Side-chain substitutions in a minibinder against a TFIIS N-terminal domain-containing protein

The starting design was a helical minibinder of 70 residues, set against a TFIIS N-terminal domain-containing protein from Oryzeae.

Target sequence: MVFQVPHQHWKRFLRAFTSVNEAIEAANPAISRAEFRNTSLKILEMLINENDAARAQELCVVLDDIMIQSLRTLEMVTVKPEMLASTDLVQDVGDLGKHESERVRGLATGIVRGWKASVKAELVKAAAAMEKLS

Starting design: SRERREILRRLENMTDEELYELYLRFKRNRPFASPEGRAVLELFEFYFRLFPDPGDEFSDFFRRFFRRRR

Predicted starting complex, target first:
Amino acid sequence: MVFQVPHQHWKRFLRAFTSVNEAIEAANPAISRAEFRNTSLKILEMLINENDAARAQELCVVLDDIMIQSLRTLEMVTVKPEMLASTDLVQDVGDLGKHESERVRGLATGIVRGWKASVKAELVKAAAAMEKLS
Amino acid sequence: SRERREILRRLENMTDEELYELYLRFKRNRPFASPEGRAVLELFEFYFRLFPDPGDEFSDFFRRFFRRRR
């Protein structure tokens, strides 16, 4: 059963655009996200006003493509543990694991898995330094 | 040292369930004895809060249990 019209489905994931753009900019200030923000907002505005189901679906595919490119860029930057601890980035990207697009799901899941491995590595080092865990 | 490298290898190979059992032992024995011990405890709690294990009911329990008002 479909719970929502197409634009309401993407409403669940709109925060992911913000979180991903902010993480990319924080990791590498030389990478501008302004055009991606402007384009995604324009497509969302068109989607909210669209009454035709086929046209609405086309706009959702464009949003999927923007997110895919954004996630590929996020893979390429180094996200510090402080960003993961102080923001909703992990939650917002992790929620994309329930996205309709297999490409979006695959990229999002792989990114979260990599972050998990990174935090585990820090935990292991810290625990080993205490020596009392042996 | 050799002991430290062995500890690292064992920790790296632990599942999330084994890490949770270790967390409980650590919390019980030296929960707040030192700033370093407290920091390690907080890192365990951060890990479990952010990265739910594939065992959904176990991970959901941890997320709810360790979620705190900030």

The binder lay mainly along the target's C-terminal helix. Its first helix covered target Val124, Ala127 and Ala128, while its third ran from target Met130 past Leu123 and Val119 to Leu84 and Ala85. All structures were computed, and every statement about binding is a prediction drawn from a modelled interface, not a measurement. Each mutant was compared with the baseline, the best design up to that point, and its substitutions were carried forward only where stated.

1. Leu22Glu replaced a leucine in the binder's second helix that had no lasting contact with the target. Predicted affinity was essentially unchanged, and the starting design remained the baseline. The glutamate also found no steady partner, which probably explains why its charge was tolerated.

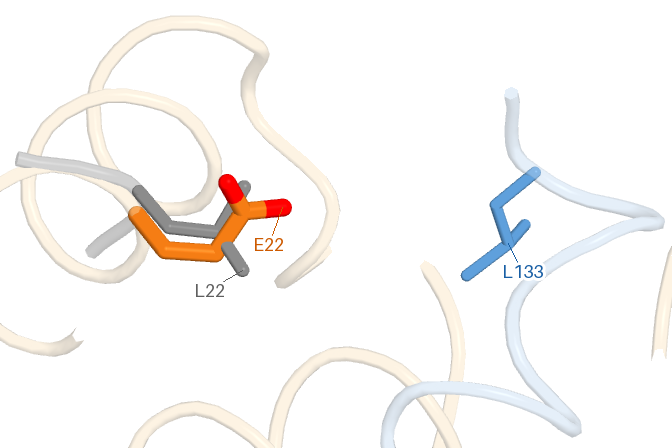
Leu22Glu near target Leu133, with the old side chain in gray, the new one in orange and the target in blue. Throughout, dashed lines are the polar contacts of just the one model drawn; some don't hold up in repeat predictions, and the text doesn't count them.

2. Arg4Trp/Leu11Met/Met14Asn altered the first helix and the following loop. Binder Arg4 had grazed target Ala128, Leu11 had rested on target Val124, Ala127 and Ala128, and Met14 had made a backbone hydrogen bond to target Lys120. The mutant was predicted to bind far worse. It could not be placed reliably on the target, and the loss could not be assigned to any one substitution.

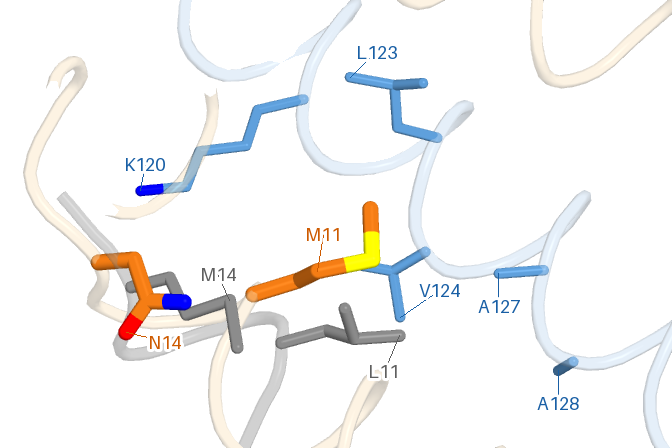
Leu11Met and Met14Asn with target Lys120, Val124, Ala127 and Ala128.

3. Glu12Asp/Asp16Lys/Phe46Gln/Tyr47Phe spanned three helices. Binder Glu12 had touched target Val124, and Asp16 had formed a salt bridge with target Lys116. Binder Phe46 had covered target Leu84, Ala85 and Val119, and Tyr47 had lain across target Lys116, Val119, Lys120 and Leu123. Predicted affinity decreased sharply, and no dependable binding arrangement emerged. Repulsion between the new lysine and target Lys116 was one plausible contributor.

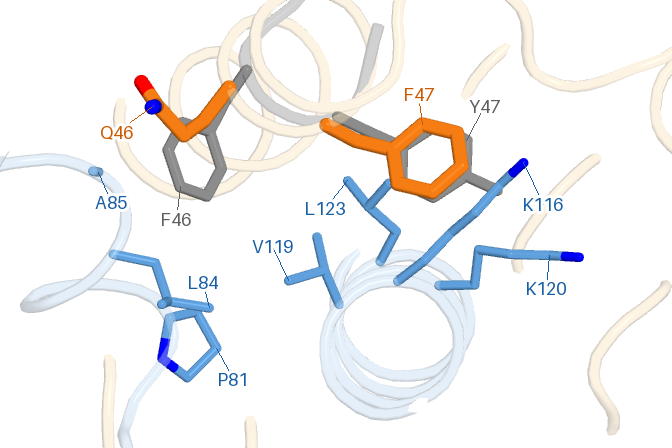
Tyr47Phe and Phe46Gln with target Leu84, Ala85, Lys116, Val119, Lys120 and Leu123.

4. Leu22Met/Val40Glu/Pro52Met changed two binder residues without steady target contacts, along with Val40, which sat in the third helix against target Ala126, Ala127 and Met130. The combination was predicted to be very harmful. Its contacts could not be established, but burying a glutamate against this nonpolar patch would probably be costly.

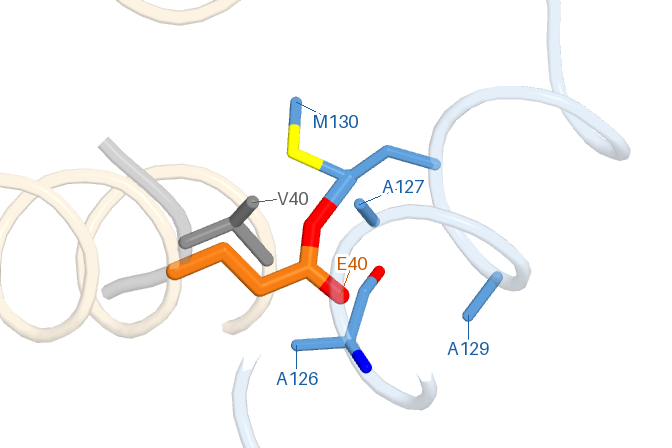
Val40Glu with target Ala126, Ala127 and Met130.

5. Tyr47Met exchanged only the third-helix ring that spanned target Lys116, Val119, Lys120 and Leu123. A large decrease in predicted affinity followed, and the binder's position became uncertain. A narrow, flexible methionine presumably could not replace the broad face that tyrosine offered to the aliphatic residues and the hydrocarbon stems of the lysines.

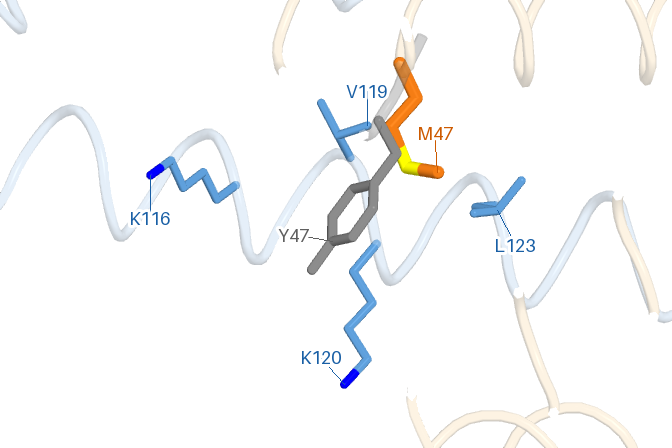
Tyr47Met with target Lys116, Val119, Lys120 and Leu123.

6. Asp16Trp put an aromatic residue in the second helix, where aspartate had paired with target Lys116. This mutant was predicted to bind much worse and yielded no trustworthy model of the complex. Loss of the salt bridge was a likely cause, although the bulk of tryptophan may also have interfered.

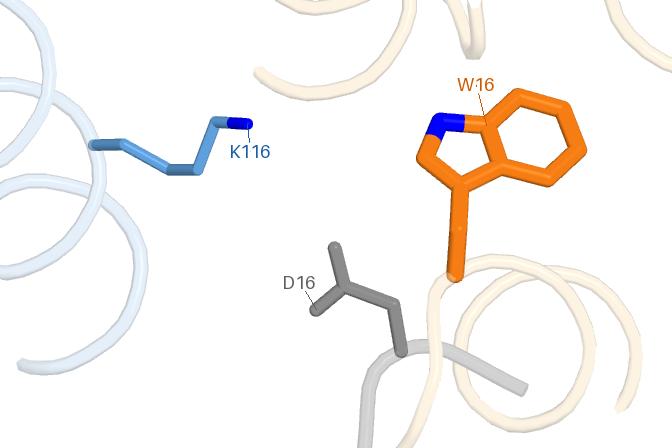
Asp16Trp with target Lys116.

7. Phe26Tyr added a hydroxyl to a second-helix ring that had no persistent target contact. Predicted affinity increased, and the mutant became the baseline. The tyrosine lay against target Ala127 and Glu131 and hydrogen-bonded to the latter, while binder Phe32 gained contact with target Met130. The hydroxyl probably anchored the ring by giving the glutamate a donor that phenylalanine lacks.

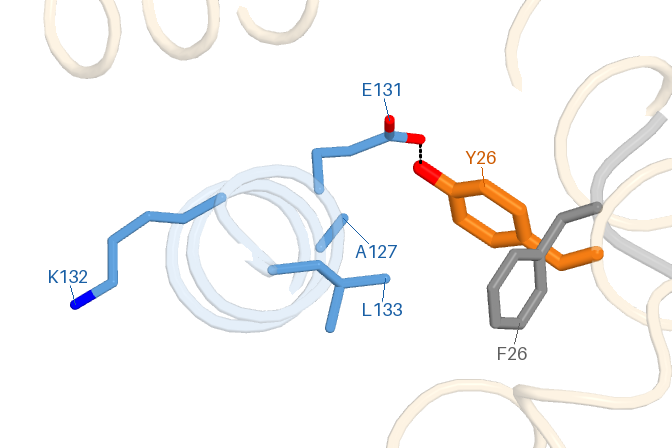
Phe26Tyr with target Ala127, Glu131, Lys132 and Leu133.

8. Glu36Ile made a third-helix position hydrophobic where glutamate had only brushed target Met130. The substitution was predicted to be strongly harmful, and no reliable placement was found. So slight a contact did not explain the result. The glutamate may instead have supported the binder's own structure, since acidic residues often stabilize the beginning of a helix.

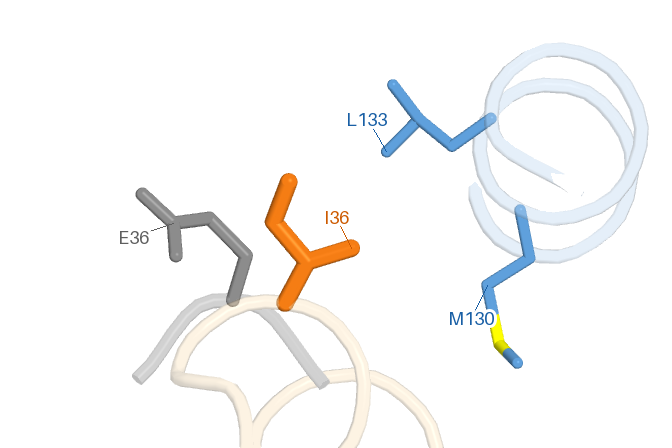
Glu36Ile with target Met130 and Leu133.

9. Leu22Ile moved the branch point of a second-helix side chain that now lightly touched target Glu131. Predicted affinity decreased greatly. Isoleucine made no steady target contact, and binder Phe32 lost its packing against target Met130. Because glutamate had been tolerated here, albeit in the starting design, branching close to the helical backbone seemed a likelier problem than the absence of leucine.

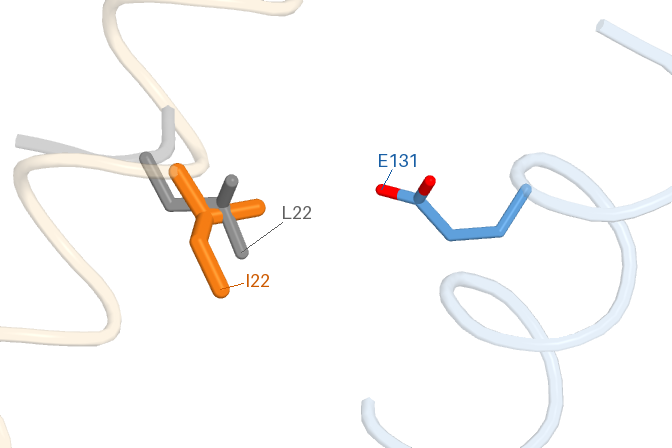
Leu22Ile with target Glu131.

10. Glu36Asp/Leu43Met/Phe44Trp/Arg68Gln altered the third helix and the tail. Binder Glu36 had skimmed target Met130, Leu43 had contacted target Glu122 and Leu123, Phe44 had also met that leucine, and Arg68 had formed a salt bridge with target Asp88. The mutant was predicted to bind far worse, with no well-defined position. Crowding around target Leu123 or the missing charge pair could have contributed.

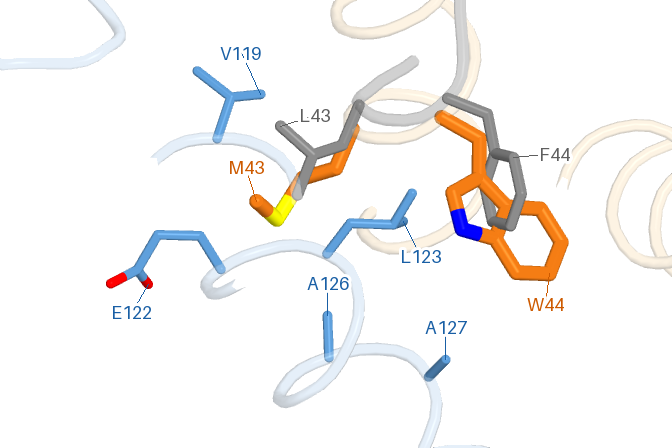
Leu43Met and Phe44Trp with target Glu122, Leu123, Ala126 and Ala127.

11. Leu8Glu/Leu11Gln/Phe32Ile/Leu43His replaced four nonpolar residues. Binder Leu8 and Leu11 had together covered target Val124, Ala127 and Ala128, Phe32 had met target Met130, and Leu43 had leaned on target Glu122 and Leu123. Predicted affinity fell steeply, and the complex could not be modelled with confidence. Exchanging three leucines for polar residues probably removed much of the surface that matched the target helix.

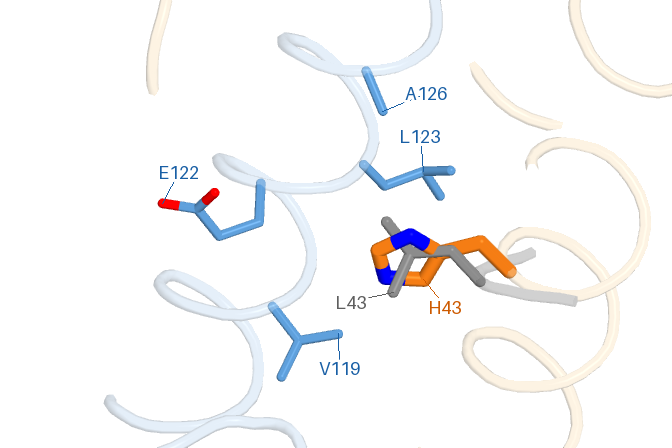
Leu43His with target Val119, Glu122, Leu123 and Ala126.

12. Ile7Leu/Tyr26Leu/Glu36Asp/Tyr47Asp removed the tyrosine bonded to target Glu131 and the one spanning target Lys116 to Leu123. Binder Ile7 had contacted target Ala128 and Glu131, and Glu36 had grazed target Met130. The set was predicted to be very harmful and gave no credible placement. Leucine could not supply the hydrogen bond, and the loss of binder Tyr47 was also suspect, given mutant 5.

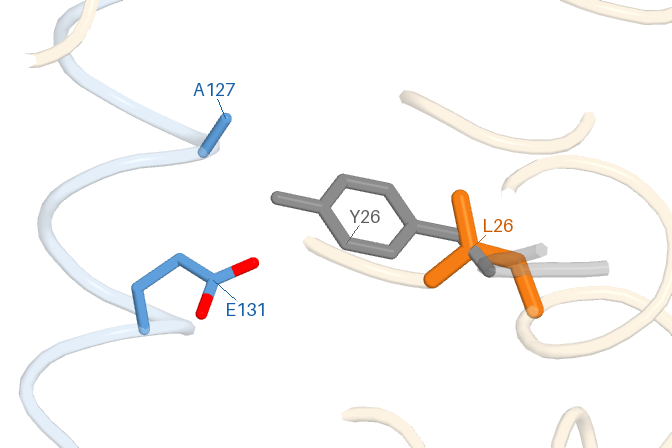
Tyr26Leu, laid onto the earlier design's pose, with target Ala127 and Glu131.

13. Leu8Val/Phe44Val/Phe51Trp/Arg70Tyr shortened the leucine on target Val124 and Ala128 and the phenylalanine on target Leu123. It also enlarged binder Phe51, a loop residue nestled among target Val90, Val112, Trp115, Lys116 and Val119; binder Arg70 had no regular partner. The mutant was predicted to bind much worse. Its contacts were unresolved, though the valines may have strained their helices, or tryptophan may have fitted the pocket poorly.

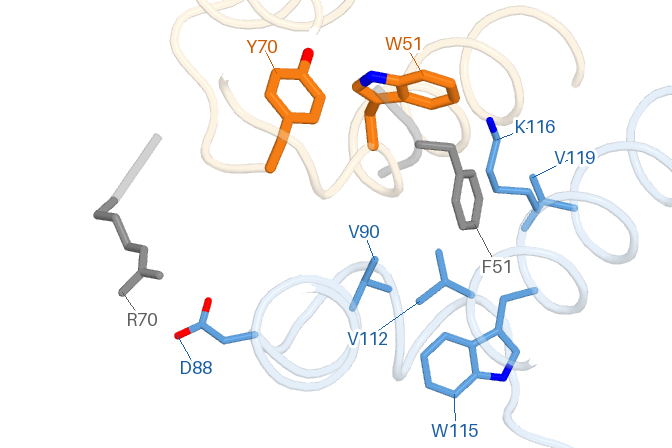
Phe51Trp and Arg70Tyr with target Asp88, Val90, Val112, Trp115, Lys116 and Val119.

14. Arg4Glu/Leu8Ala/Phe46Ala reversed a first-helix charge that then had no steady target contact. It also trimmed binder Leu8, which lay on target Val124 and Ala128, and binder Phe46, which lay on target Leu84, Ala85 and Val119. The combination was predicted to be helpful, and all three substitutions entered the baseline. The glutamate reached target Ala129 and Lys132, while both alanines kept only faint contacts. Binder Val40 and Phe44 gained packing against target Ala127, and binder Arg49 hydrogen-bonded to the backbone of target Ala85. A favorable charge near the lysine, closer seating of the helices, or both may have been responsible.

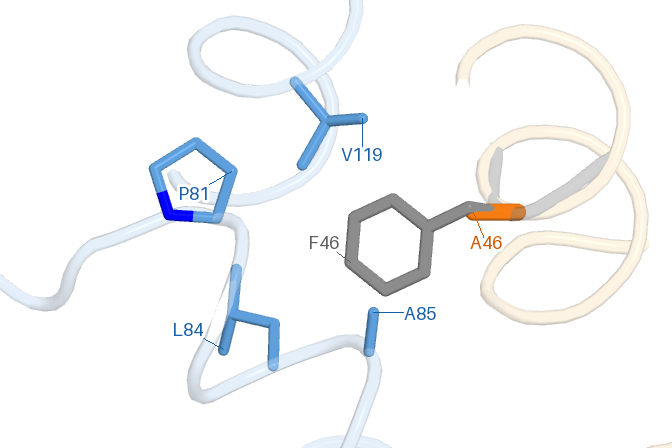
Phe46Ala with target Pro81, Leu84, Ala85 and Val119.

15. Ala8Val/Met14Ser/Asp16Ser/Phe44Tyr involved, respectively, light contact with target Val124 and Ala128, the backbone hydrogen bond to target Lys120, the salt bridge to target Lys116, and packing against target Leu123 and Ala127. Predicted affinity decreased sharply, leaving the binding geometry uncertain. Although not isolated here, removal of the aspartate was a plausible cause, in line with mutant 6.

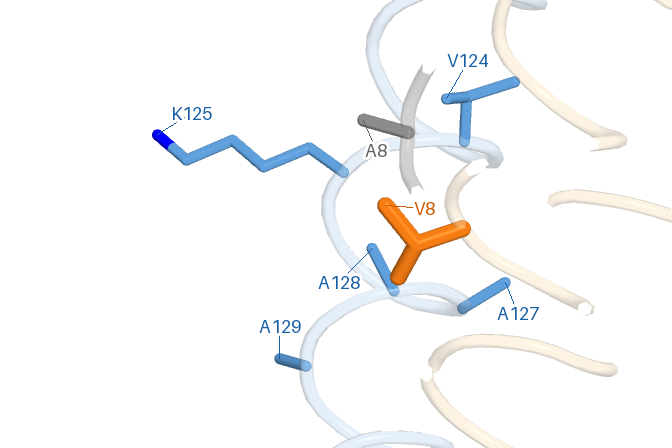
Ala8Val, laid onto the earlier design's pose, with target Val124, Lys125 and Ala128.

16. Arg10Asn/Leu11Val/Phe32Trp/Phe51Trp altered the first helix and two loops. Binder Arg10 had paired with target Glu131, Leu11 had covered target Val124, Ala127 and Ala128, Phe32 had met target Met130, and Phe51 had filled the pocket beside target Trp115. The mutant was predicted to bind far worse. Binder Asn10 and Trp32 had no steady partners, Val11 retained only target Val124, and Trp51 merely grazed target Val112 and Lys116. The binder shifted, gaining contacts with target Leu84, Ala85 and Val112 but losing others, including the hydrogen bond from its Tyr26. The larger rings may have prevented the earlier seating.

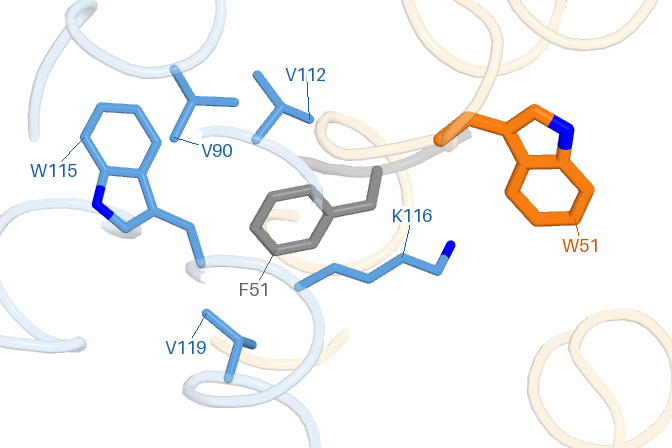
Phe51Trp with target Val90, Val112, Trp115, Lys116 and Val119.

17. Ala46Val enlarged a third-helix residue that just reached target Ala85. The substitution was predicted to be harmless but offered no clear gain, so the baseline kept alanine. Valine made fuller contact with target Ala85, suggesting that extra packing at this spot mattered little.

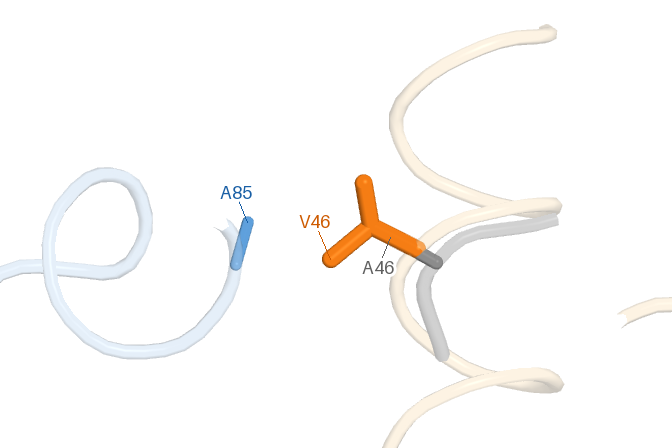
Ala46Val with target Ala85.

18. Leu11Ile/Pro31Lys/Asp53Glu/Phe66Arg changed the leucine on target Val124, Ala127 and Ala128 and three loop residues. Binder Asp53 had formed a salt bridge with target Lys116, whereas binder Pro31 and Phe66 had no stable target contacts. Predicted affinity increased, and all four substitutions were kept. The new lysine lay along target Met130, Glu131, Leu133 and Ser134, hydrogen-bonding to the backbone of the first two and to the serine. The isoleucine retained target Val124 and Ala127, and binder Glu12 regained contact with that valine. Binder Glu53 and Arg66 only brushed target Lys116 and Gln91, respectively. The lysine was the likeliest contributor, since its charged amine suits the exposed carbonyls at a helix end, but it was never tested alone.

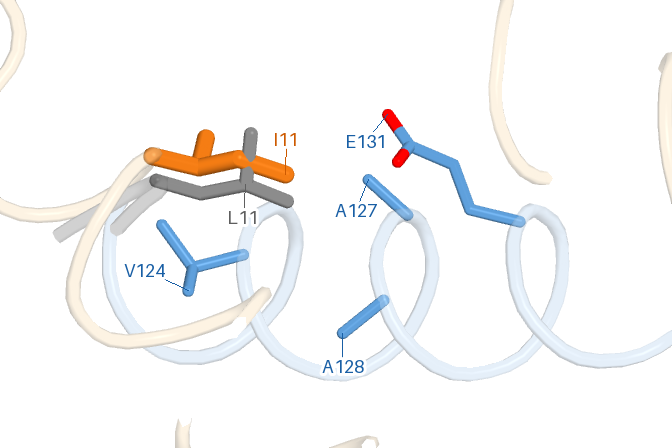
Leu11Ile with target Val124, Ala127, Ala128 and Glu131.

Mutant 18 was the best design overall. It carried Arg4Glu/Leu8Ala/Leu11Ile/Phe26Tyr/Pro31Lys/Phe46Ala/Asp53Glu/Phe66Arg, had a confidently modelled interface, and was predicted to bind far better than the starting design.

Final design: SREEREIARRIENMTDEELYELYLRYKRNRKFASPEGRAVLELFEAYFRLFPEPGDEFSDFFRRFRRRRR

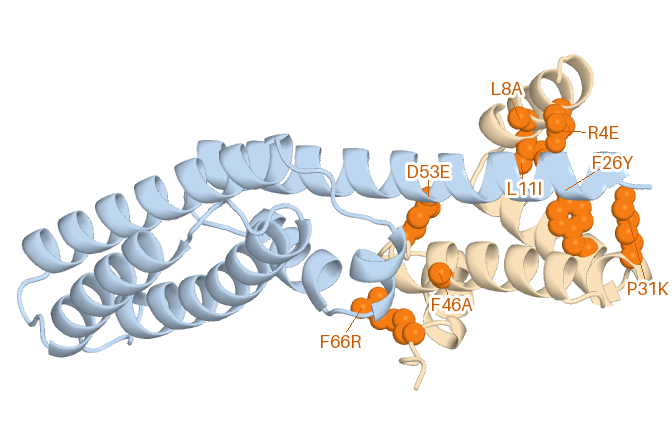
The final complex, with the target in pale blue, the binder in pale orange and the side chains that differ from the start as orange spheres.

Taken together, the predictions favored a nonpolar binder face along the target's C-terminal helix, formed by Ile11, Phe32, Val40, Leu43, Phe44 and Tyr47, with binder Leu50 and Phe51 extending it toward target Val90. Single substitutions gave the clearest support for binder Tyr47 across target Val119 and Leu123, the acidic Asp16 opposite target Lys116, and the hydroxyl of Tyr26 beside target Glu131. Evidence from combinations also favored glutamate at binder position 4 near target Lys132 and lysine at position 31 near the target's end, while small side chains sufficed at binder positions 8 and 46.

The predictions disfavored isoleucine at binder positions 22 and 36, even though the original residues scarcely met the target. Less certainly, because these substitutions came in groups, they argued against polar residues at binder positions 11, 40 and 43, and against tryptophan in place of the phenylalanines at 32, 44 and 51.